# Side-chain preferences of a nanobody modelled against an Alloprevotella DUF5991 protein

The target is a DUF5991 domain-containing protein from Alloprevotella, with the sequence: MNKKKTLGFKVKDASWQGTYEYYLQASELPPVFVGYTLDIKRNSCIFEGNGQMVTFRILCAVKNESENELTLVYGRSLSEMNSLSQSLQRSPSLVKLYRHNGKYYLQSPCIVDKKGRANVKVACEKLKASN

The binder is a nanobody (VHH) of 124 residues, which starts as: EVQLLESGGGEVQPGGSLRLSCAASGFSLSMSLTSWYRQAPGKQREWVSIINFDGDTYYAESVKGRFTISRDNAKNTLYLQMSSLRAEDTAVYYCARPDFRRPGSGPNGFTNYWGQGTLVTVKP

Computed backbone of the complex, before any changes:
């Protein structure tokens, strides 16, 4: 596991700012869901998971930023640590955000697609930043 | 910002039909979880139906076979087609969309954005 270097928390290109959402159904009866959000603001990037067996809120450090890809790593937890957040702290990558022609995709070891495949690109929706 | 505006409520006789609409803005129905809820006089708000982003639909037992949730992604509008209406279907109907950043005690485990509601009255 690579040690993290001193990284900043600001994204250089303001066009990344916004709230990016992905959710997945966790059960059918009743229908229960898990939601993941990446909230990019002027001075912070917060990756958050909420739902059945998923609870974390992490301030991200920016590892790499290009025109179409943003790579974020664990900075510090903003919520009570649990086994999932401890696992994410040890991961070499926390979340990647991709964009192409106004479409956005997330990728994270903790995000699965609807076929159960982890760490693959999943389509997400960009919403206006909530401040 | 997320907004939801219901319409299509009114009075209908038992056994009749009614179609509710919910105009959504600030998000795309094709990428979102959206729902219908209802609240009868003196009762708690209850879940009626959900449509997932991929088009899968789910219904409360009390409305299965009588109500159909659907959407028009081009118009960003959610629908509830109600048929075989009964007196117990009288309620204010709301469309809803969860905010996945705000866990809560709502029926889906999250705080919802809500519309203002549209009244459906089933009369003899």
């Amino acid at each position: 596991m690579n040690k993290k270097k001193t990284l900043g928390f600001k994204v250089k290109d303001a066009s990344w700012q916004g709230t990016y959402e992905y959710y997945l159904q966790a059960s059918e009866l009743p229908p229960v869901f898990v939601g993941y959000t990446l909230d990019i603001k002027r001075n912070s990037c917060i990756f958050e998971g909420n739902g059945q067996m998923v609870t974390f809120r992490i301030l991200c450090a920016v590892k790499n930023e290009s025109e179409n890809e943003l790579t974020l790593v664990y900075g510090r937890s903003l919520s009570e640590m649990n086994s999932l957040s401890q696992s994410l702290q040890r991961s070499p990558s926390l979340v990647k955000l991709y964009r192409h022609n106004g479409k956005y995709y997330l990728q994270s070891p903790c995000i699965v697609d609807k076929k159960g495949r982890a760490n693959v690109k999943v389509a997400c929706e960009k919403l206006k930043a909530s401040n | 910002e997320v907004q939801l505006l219901e319409s299509g409520g009114g009075e209908v006789q038992p056994g009749g039909s009614l179609r509710l609409s919910c105009a959504a803005s600030g998000f795309s129905l094709s990428m979102s979880l959206t729902s219908w809820y209802r609240q009868a006089p003196g009762k708690q708000r209850e879940w009626v139906s959900i449509i997932n982003f991929d088009g899968d639909t789910y219904y409360a037992e009390s409305v299965k076979g009588r109500f159909t949730i659907s959407r028009d992604n081009a118009k960003n509008t959610l629908y509830l087609q109600m048929s075989s209406l009964r007196a117990e279907d009288t309620a204010v109907y709301y469309c809803a969309r969860p905010d996945f950043r705000r866990p809560g005690s709502g029926p889906n485990g999250f705080t919802n954005y809500w519309g203002q509601g549209t009244l459906v009255t089933v009369k003899p």

The site consists of target strands and their adjoining loops. The strands present the aromatic residues Tyr23 and Phe33 and the acidic residues Glu21 and Glu125, while the loops supply Pro31 and Lys114. In the starting design, the nanobody's CDR1 meets target Tyr23, Phe33 and the stretch from Ala123 to Glu125. CDR2 reaches target Tyr23, Gln25, Pro31 and Lys114, and CDR3 covers a surface that includes Glu21, Gly35, Thr37 and Asn50.

All structures and changes in binding come from a computational assessment of predicted interfaces, not from measurement. Residues are numbered sequentially along each chain rather than by an antibody scheme. Each step makes a mutation in the best design so far and is compared with that design.

1. N52R, in CDR2, ranks worse than the starting design and is dropped. Binder Asn52 lies against target Tyr23 and hydrogen-bonds to it, whereas the arginine bonds to target Gln25 instead. Binder Asp56 gains a salt bridge with target Lys114, but binder Ser32 loses its hydrogen bond to target Glu125, and binder Tyr58 leaves target Pro31. The long, positive side chain may fit poorly beside Tyr23, although the other losses could also contribute.

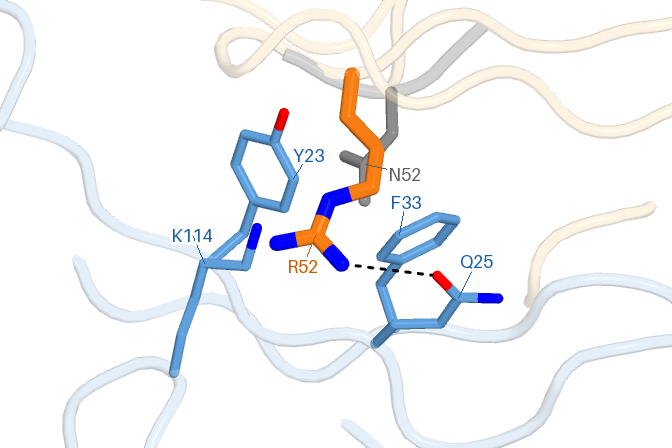
N52R is shown with target Tyr23, Gln25, Phe33 and Lys114, with the old side chain in gray, the new one in orange and the target's residues in blue. In every panel, a dashed line is a polar contact in that particular model; the text goes by what most predictions agree on, which may be fewer bonds.

2. With F100I, in CDR3, predicted binding is far weaker, so the phenylalanine stays. Binder Phe100 rests on target Tyr23 and Gly35, and its backbone hydrogen-bonds to target Asn50. Because glycine has no side chain, it can leave room on a strand for a flat ring, and a branched isoleucine probably fills that space less well. The mutant cannot be placed on the target with confidence, so this reading rests on the original contacts alone.

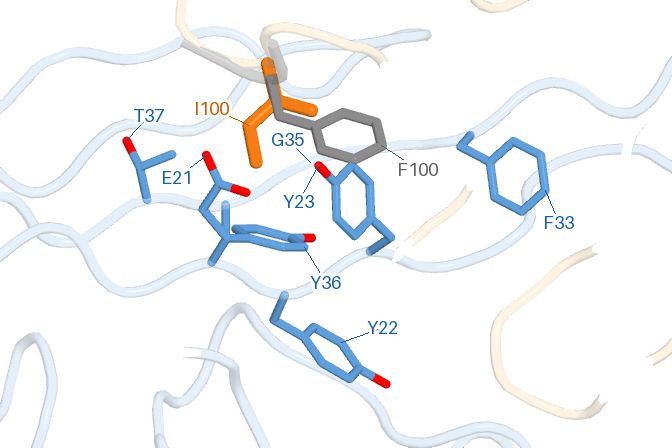
F100I is shown among target residues including Tyr23, Phe33, Gly35 and Thr37.

3. F27Y, in CDR1, comes out ahead in the prediction and is carried forward. With or without the added hydroxyl, the ring only grazes target Glu125 and Leu127. Elsewhere, binder Asn52 gains a hydrogen bond to target Gln25, while target Lys114 gains packing from binder Asp54 and a salt bridge with binder Asp56. Binder Ser32 loses its hydrogen bond to target Glu125, and binder Tyr58 parts from target Gln25 and Pro31. The contacts at position 27 do not explain the gain, which may be indirect.

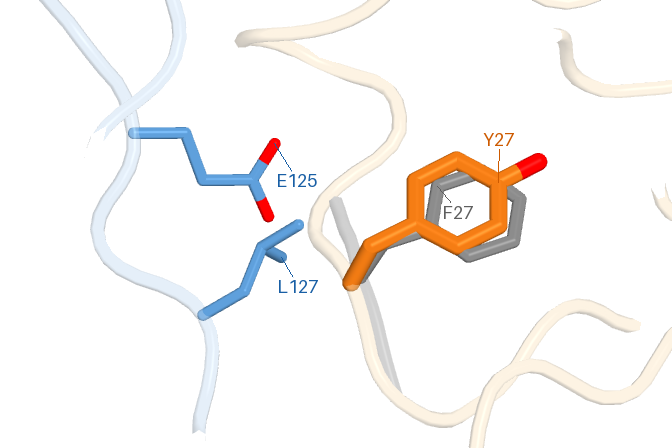
F27Y is shown beside target Glu125 and Leu127.

4. The CDR3 mutation N108S ranks far worse and is not kept. Binder Asn108 sits against target Phe33, whereas the shorter serine scarcely reaches that ring or target Pro31. Binder Phe100 also loses contact with Phe33, and the salt bridge from binder Asp56 to target Lys114 disappears. New contacts from binder Ser32, Phe53 and Tyr58 do not compensate. Poorer coverage of target Phe33 is a plausible cause in this design.

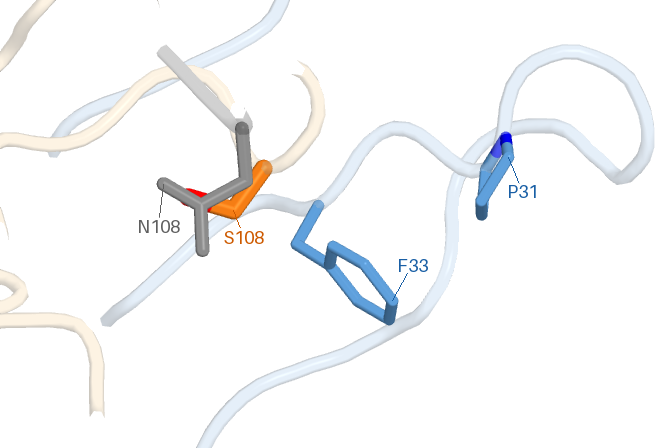
N108S is shown with target Pro31 and Phe33.

5. F53R, in CDR2, is predicted to bind better, making F27Y+F53R the best design so far. The arginine preserves the phenylalanine's packing against target Tyr22 and Tyr23, along with the hydrogen bond from its own backbone to Tyr23. It adds hydrogen bonds to Tyr22 and to the backbone of Tyr23. Arginine probably suits this position because its aliphatic stem can lie along aromatic rings while its tip donates hydrogen bonds. The gain comes even though binder Asn52 loses its hydrogen bond to target Tyr23 and binder Asp56 its salt bridge with target Lys114.

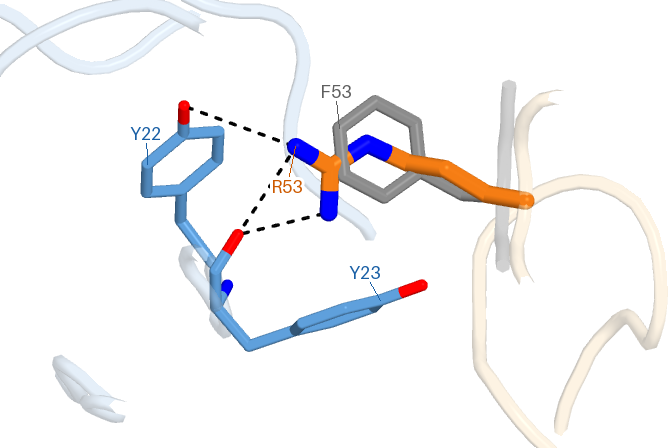
F53R is shown next to target Tyr22 and Tyr23.

6. N108S, now made in the design carrying Arg53, ranks about the same, and the asparagine is retained. Here binder Asn108 has no persistent contact with the target, and the serine only brushes target Phe33. Binder Tyr58 regains its contacts with target Gln25 and Pro31. The contrast with step 4 suggests that shortening this side chain is costly when it removes packing against Phe33, and that this depends on the rest of the design.

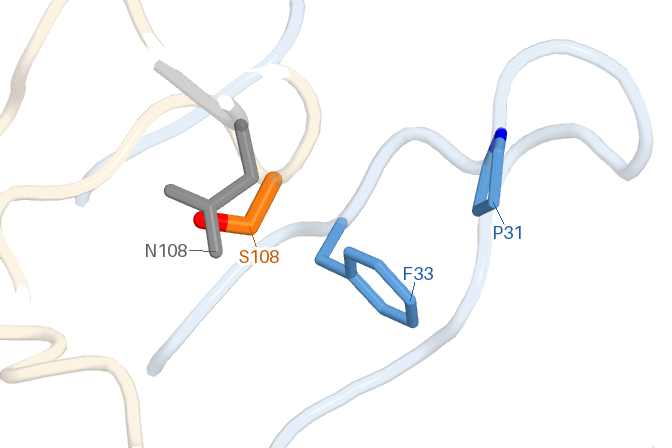
N108S is shown beside target Pro31 and Phe33.

7. Predicted binding is stronger with L33P, in CDR1, and the mutation is carried forward. Like the leucine, the proline lies against target Tyr23 and Phe33. The new contacts arise elsewhere: binder Trp47 meets target Pro30, binder Tyr58 hydrogen-bonds to target Glu28, and binder Pro98 settles on target Phe33. A more compact residue at position 33 may let the surrounding parts of the nanobody sit closer to the target.

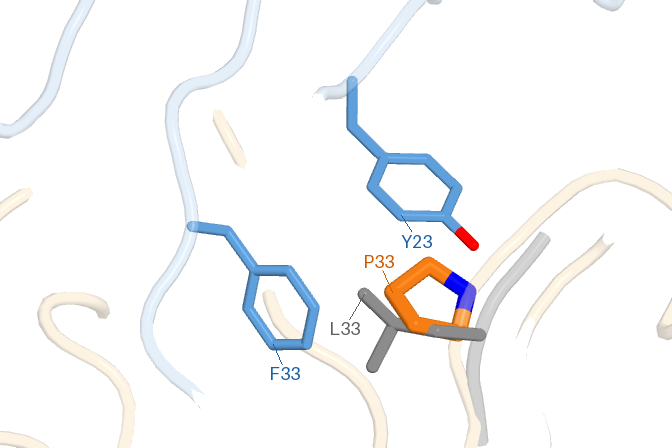
L33P is shown with target Tyr23 and Phe33.

8. P33A, at the same position, leaves predicted binding essentially unchanged, and the proline stays. Alanine contacts the same target rings, Tyr23 and Phe33. Binder Ser28 gains a hydrogen bond to target Glu125, and binder Arg53 trades a bond to the backbone of target Tyr23 for one to that of Ala123. Since alanine serves about as well, small size is a likelier explanation for step 7 than the rigidity of proline.

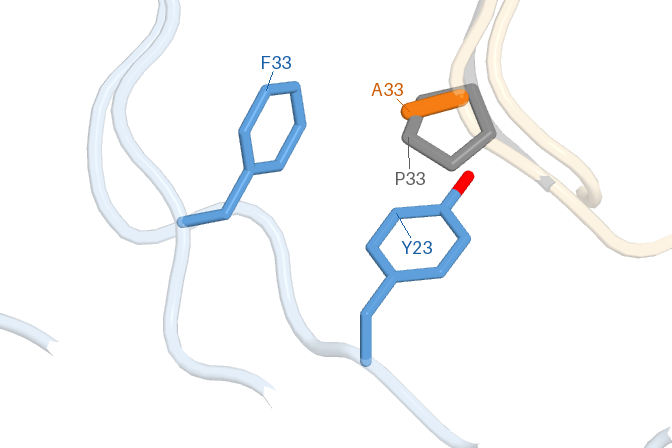
P33A is shown next to target Tyr23 and Phe33.

9. F100I, repeated in the F27Y+L33P+F53R design, comes out behind in the prediction and is discarded. The isoleucine keeps the backbone hydrogen bond to target Asn50 and the packing against target Tyr23 and Gly35, but it touches target Glu21 and Thr37 in place of Phe33. Binder Arg53 also loses its packing and hydrogen bonds with target Tyr23, despite gaining a bond to the backbone of target Ala123. The phenyl ring appears better shaped to span the two target aromatics, and touching other residues does not make up for that.

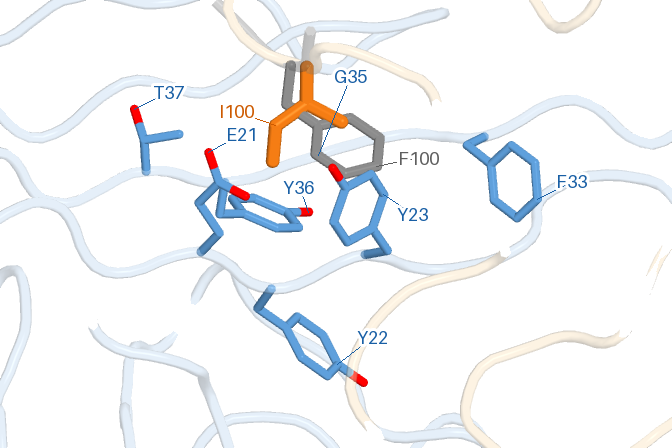
F100I is shown with target residues including Glu21, Tyr23, Phe33, Gly35 and Thr37.

10. The CDR1 reversion Y27F ranks about level with the best design so far, which keeps its tyrosine. Either ring makes only glancing contact with target Glu125 and Leu127, and no other contact changes. The advantage seen in step 3 is therefore not evident in this later design, which argues against a direct role for the hydroxyl.

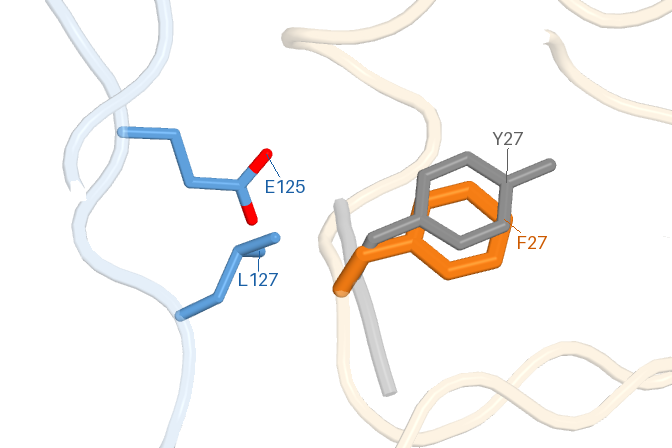
Y27F is shown with target Glu125 and Leu127.

11. F100H, in CDR3, is predicted to bind far worse and is dropped. The histidine keeps the backbone hydrogen bond to target Asn50, but it leaves target Tyr23, Phe33 and Gly35 for Thr19, Glu21 and Thr37, forming a hydrogen bond to Glu21. Among other changes, binder Trp47 loses target Pro30 and binder Arg53 loses its hydrogen bonds with target Tyr23. A flat ring alone seems insufficient, as the smaller, polar imidazole finds polar partners and abandons the hydrophobic patch that phenylalanine covers.

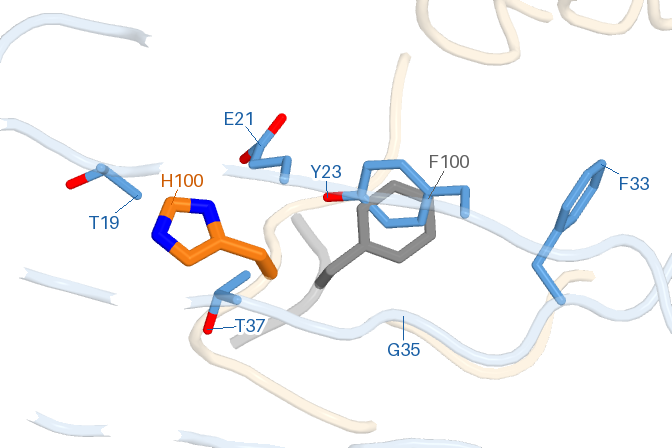
F100H is shown among target Thr19, Glu21, Tyr23, Phe33, Gly35 and Thr37.

12. Y58W, in CDR2, makes little difference to the ranking and is not adopted. Binder Tyr58 lies against target Glu28 and hydrogen-bonds to it. Tryptophan does both and extends to target Gln25 and Leu29, but binder Trp47 loses its contact with target Pro30, and binder Asn52 its hydrogen bond to Gln25. What the larger ring gains may be offset by what its neighbours give up.

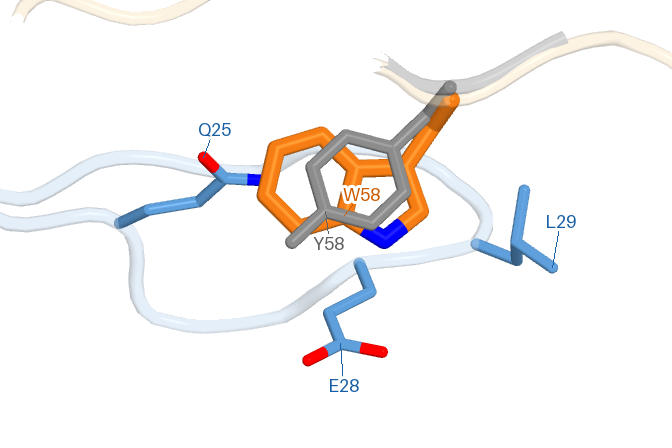
Y58W is shown beside target Gln25, Glu28 and Leu29.

13. With S35R, at the end of CDR1, the design ranks worse, so the serine remains. Neither side chain engages the target much: serine just reaches target Pro31, and arginine just reaches Phe33. Binder Ser28 gains a hydrogen bond to target Glu125, but the bond between the backbones of binder Asn108 and target Phe33 is lost. So are the contacts of binder Trp47 with target Pro30 and of binder Asn52 with target Gln25. The bulky, charged residue probably disturbs its surroundings without finding a partner of its own.

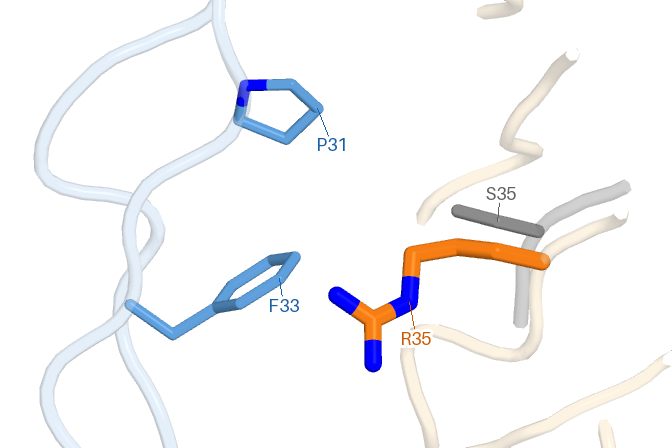
S35R is shown with target Pro31 and Phe33.

14. R97L, in CDR3, comes out far behind in the prediction and is rejected. Binder Arg97 forms a salt bridge with target Glu21, whereas the shorter, uncharged leucine makes no lasting contact. The nanobody shifts on the target, losing the backbone hydrogen bond from binder Ser28 to target Glu125 and the packing of binder Met31 against target Cys124. Binder Arg53 gives up its bond to the backbone of target Tyr23 and forms a salt bridge with Glu125. The charge pair at Glu21 thus seems to help position the whole binder, a role the new salt bridge does not fill.

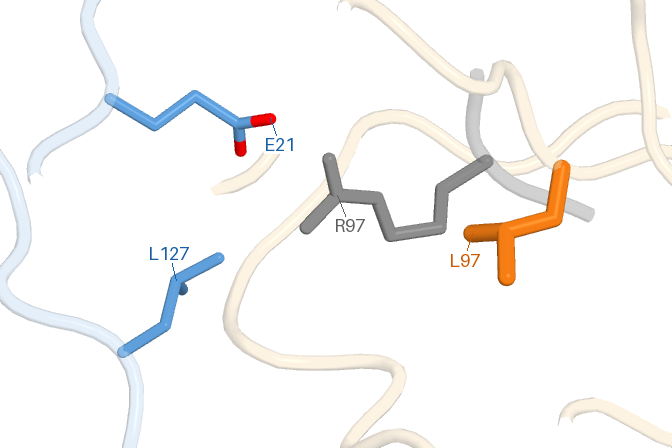
R97L is shown with target Glu21 and Leu127.

15. Predicted binding holds about steady with N52E, in CDR2, and the asparagine is kept. The glutamate exchanges the hydrogen bond to target Gln25 for one to target Tyr23, and it lies against both residues. This appears to be an even trade. Unlike the arginine of step 1, glutamate engages Tyr23 and costs no contacts elsewhere, although the two mutations are made in different designs.

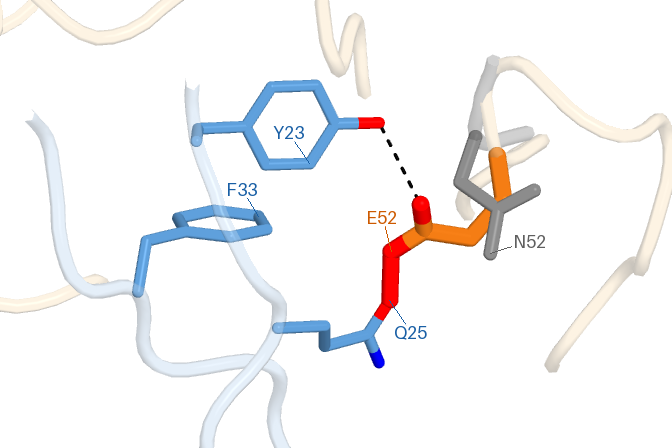
N52E is shown next to target Tyr23, Gln25 and Phe33.

16. Y58L, also in CDR2, ranks on a par with the best design so far and is not carried forward. Leucine still rests against target Glu28 but cannot hydrogen-bond to it through its side chain, while binder Arg53 gains a hydrogen bond to target Tyr22. Tyrosine, tryptophan and leucine all touch Glu28 and fare alike, which suggests that neither an aromatic ring nor the hydrogen bond is essential here.

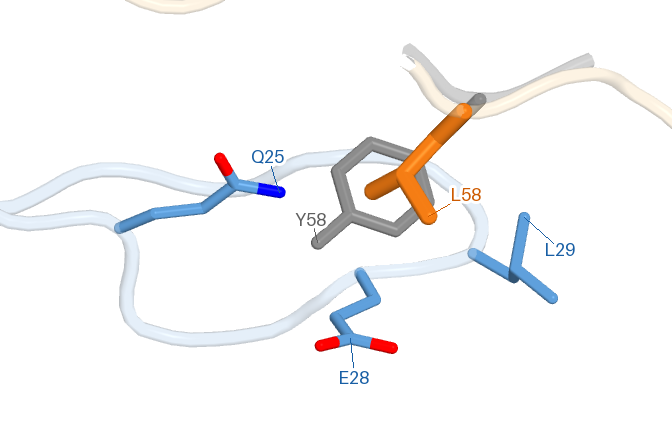
Y58L is shown with target Gln25, Glu28 and Leu29.

The best design overall is F27Y+L33P+F53R, which ranks far better than the starting design and has a confidently predicted interface. Its sequence is: EVQLLESGGGEVQPGGSLRLSCAASGYSLSMSPTSWYRQAPGKQREWVSIINRDGDTYYAESVKGRFTISRDNAKNTLYLQMSSLRAEDTAVYYCARPDFRRPGSGPNGFTNYWGQGTLVTVKP

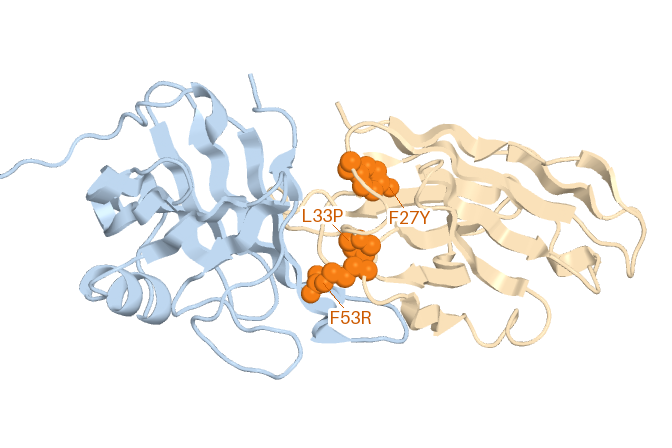
The whole final complex is shown with the target in pale blue, the binder in pale orange and the side chains that differ from the start as orange spheres.

Against this target, the predictions favor a binder that covers the aromatic patch of Tyr23 and Phe33 and pairs with the charges around it. The clearest preferences in the binder are phenylalanine at position 100, spanning both target rings and Gly35, and arginine at 97, opposite target Glu21. A small residue, proline or alanine, suits position 33, and arginine at 53 offers both packing and hydrogen bonds at target Tyr23. Binder Met31, Trp47 and Phe110 add packing, while binder Asp54 and Arg101 form salt bridges with target Lys114 and Asp39, respectively, though no mutation tests these residues.

In the later designs, the predictions tolerate phenylalanine or tyrosine at binder position 27, asparagine or glutamate at 52, and tyrosine, tryptophan or leucine at 58. Asparagine is the safer choice at 108, where serine is neutral in one design and very costly in another. The changes they disfavor are isoleucine or histidine at 100, arginine at 35 or 52, and replacement of the charge at 97 with leucine.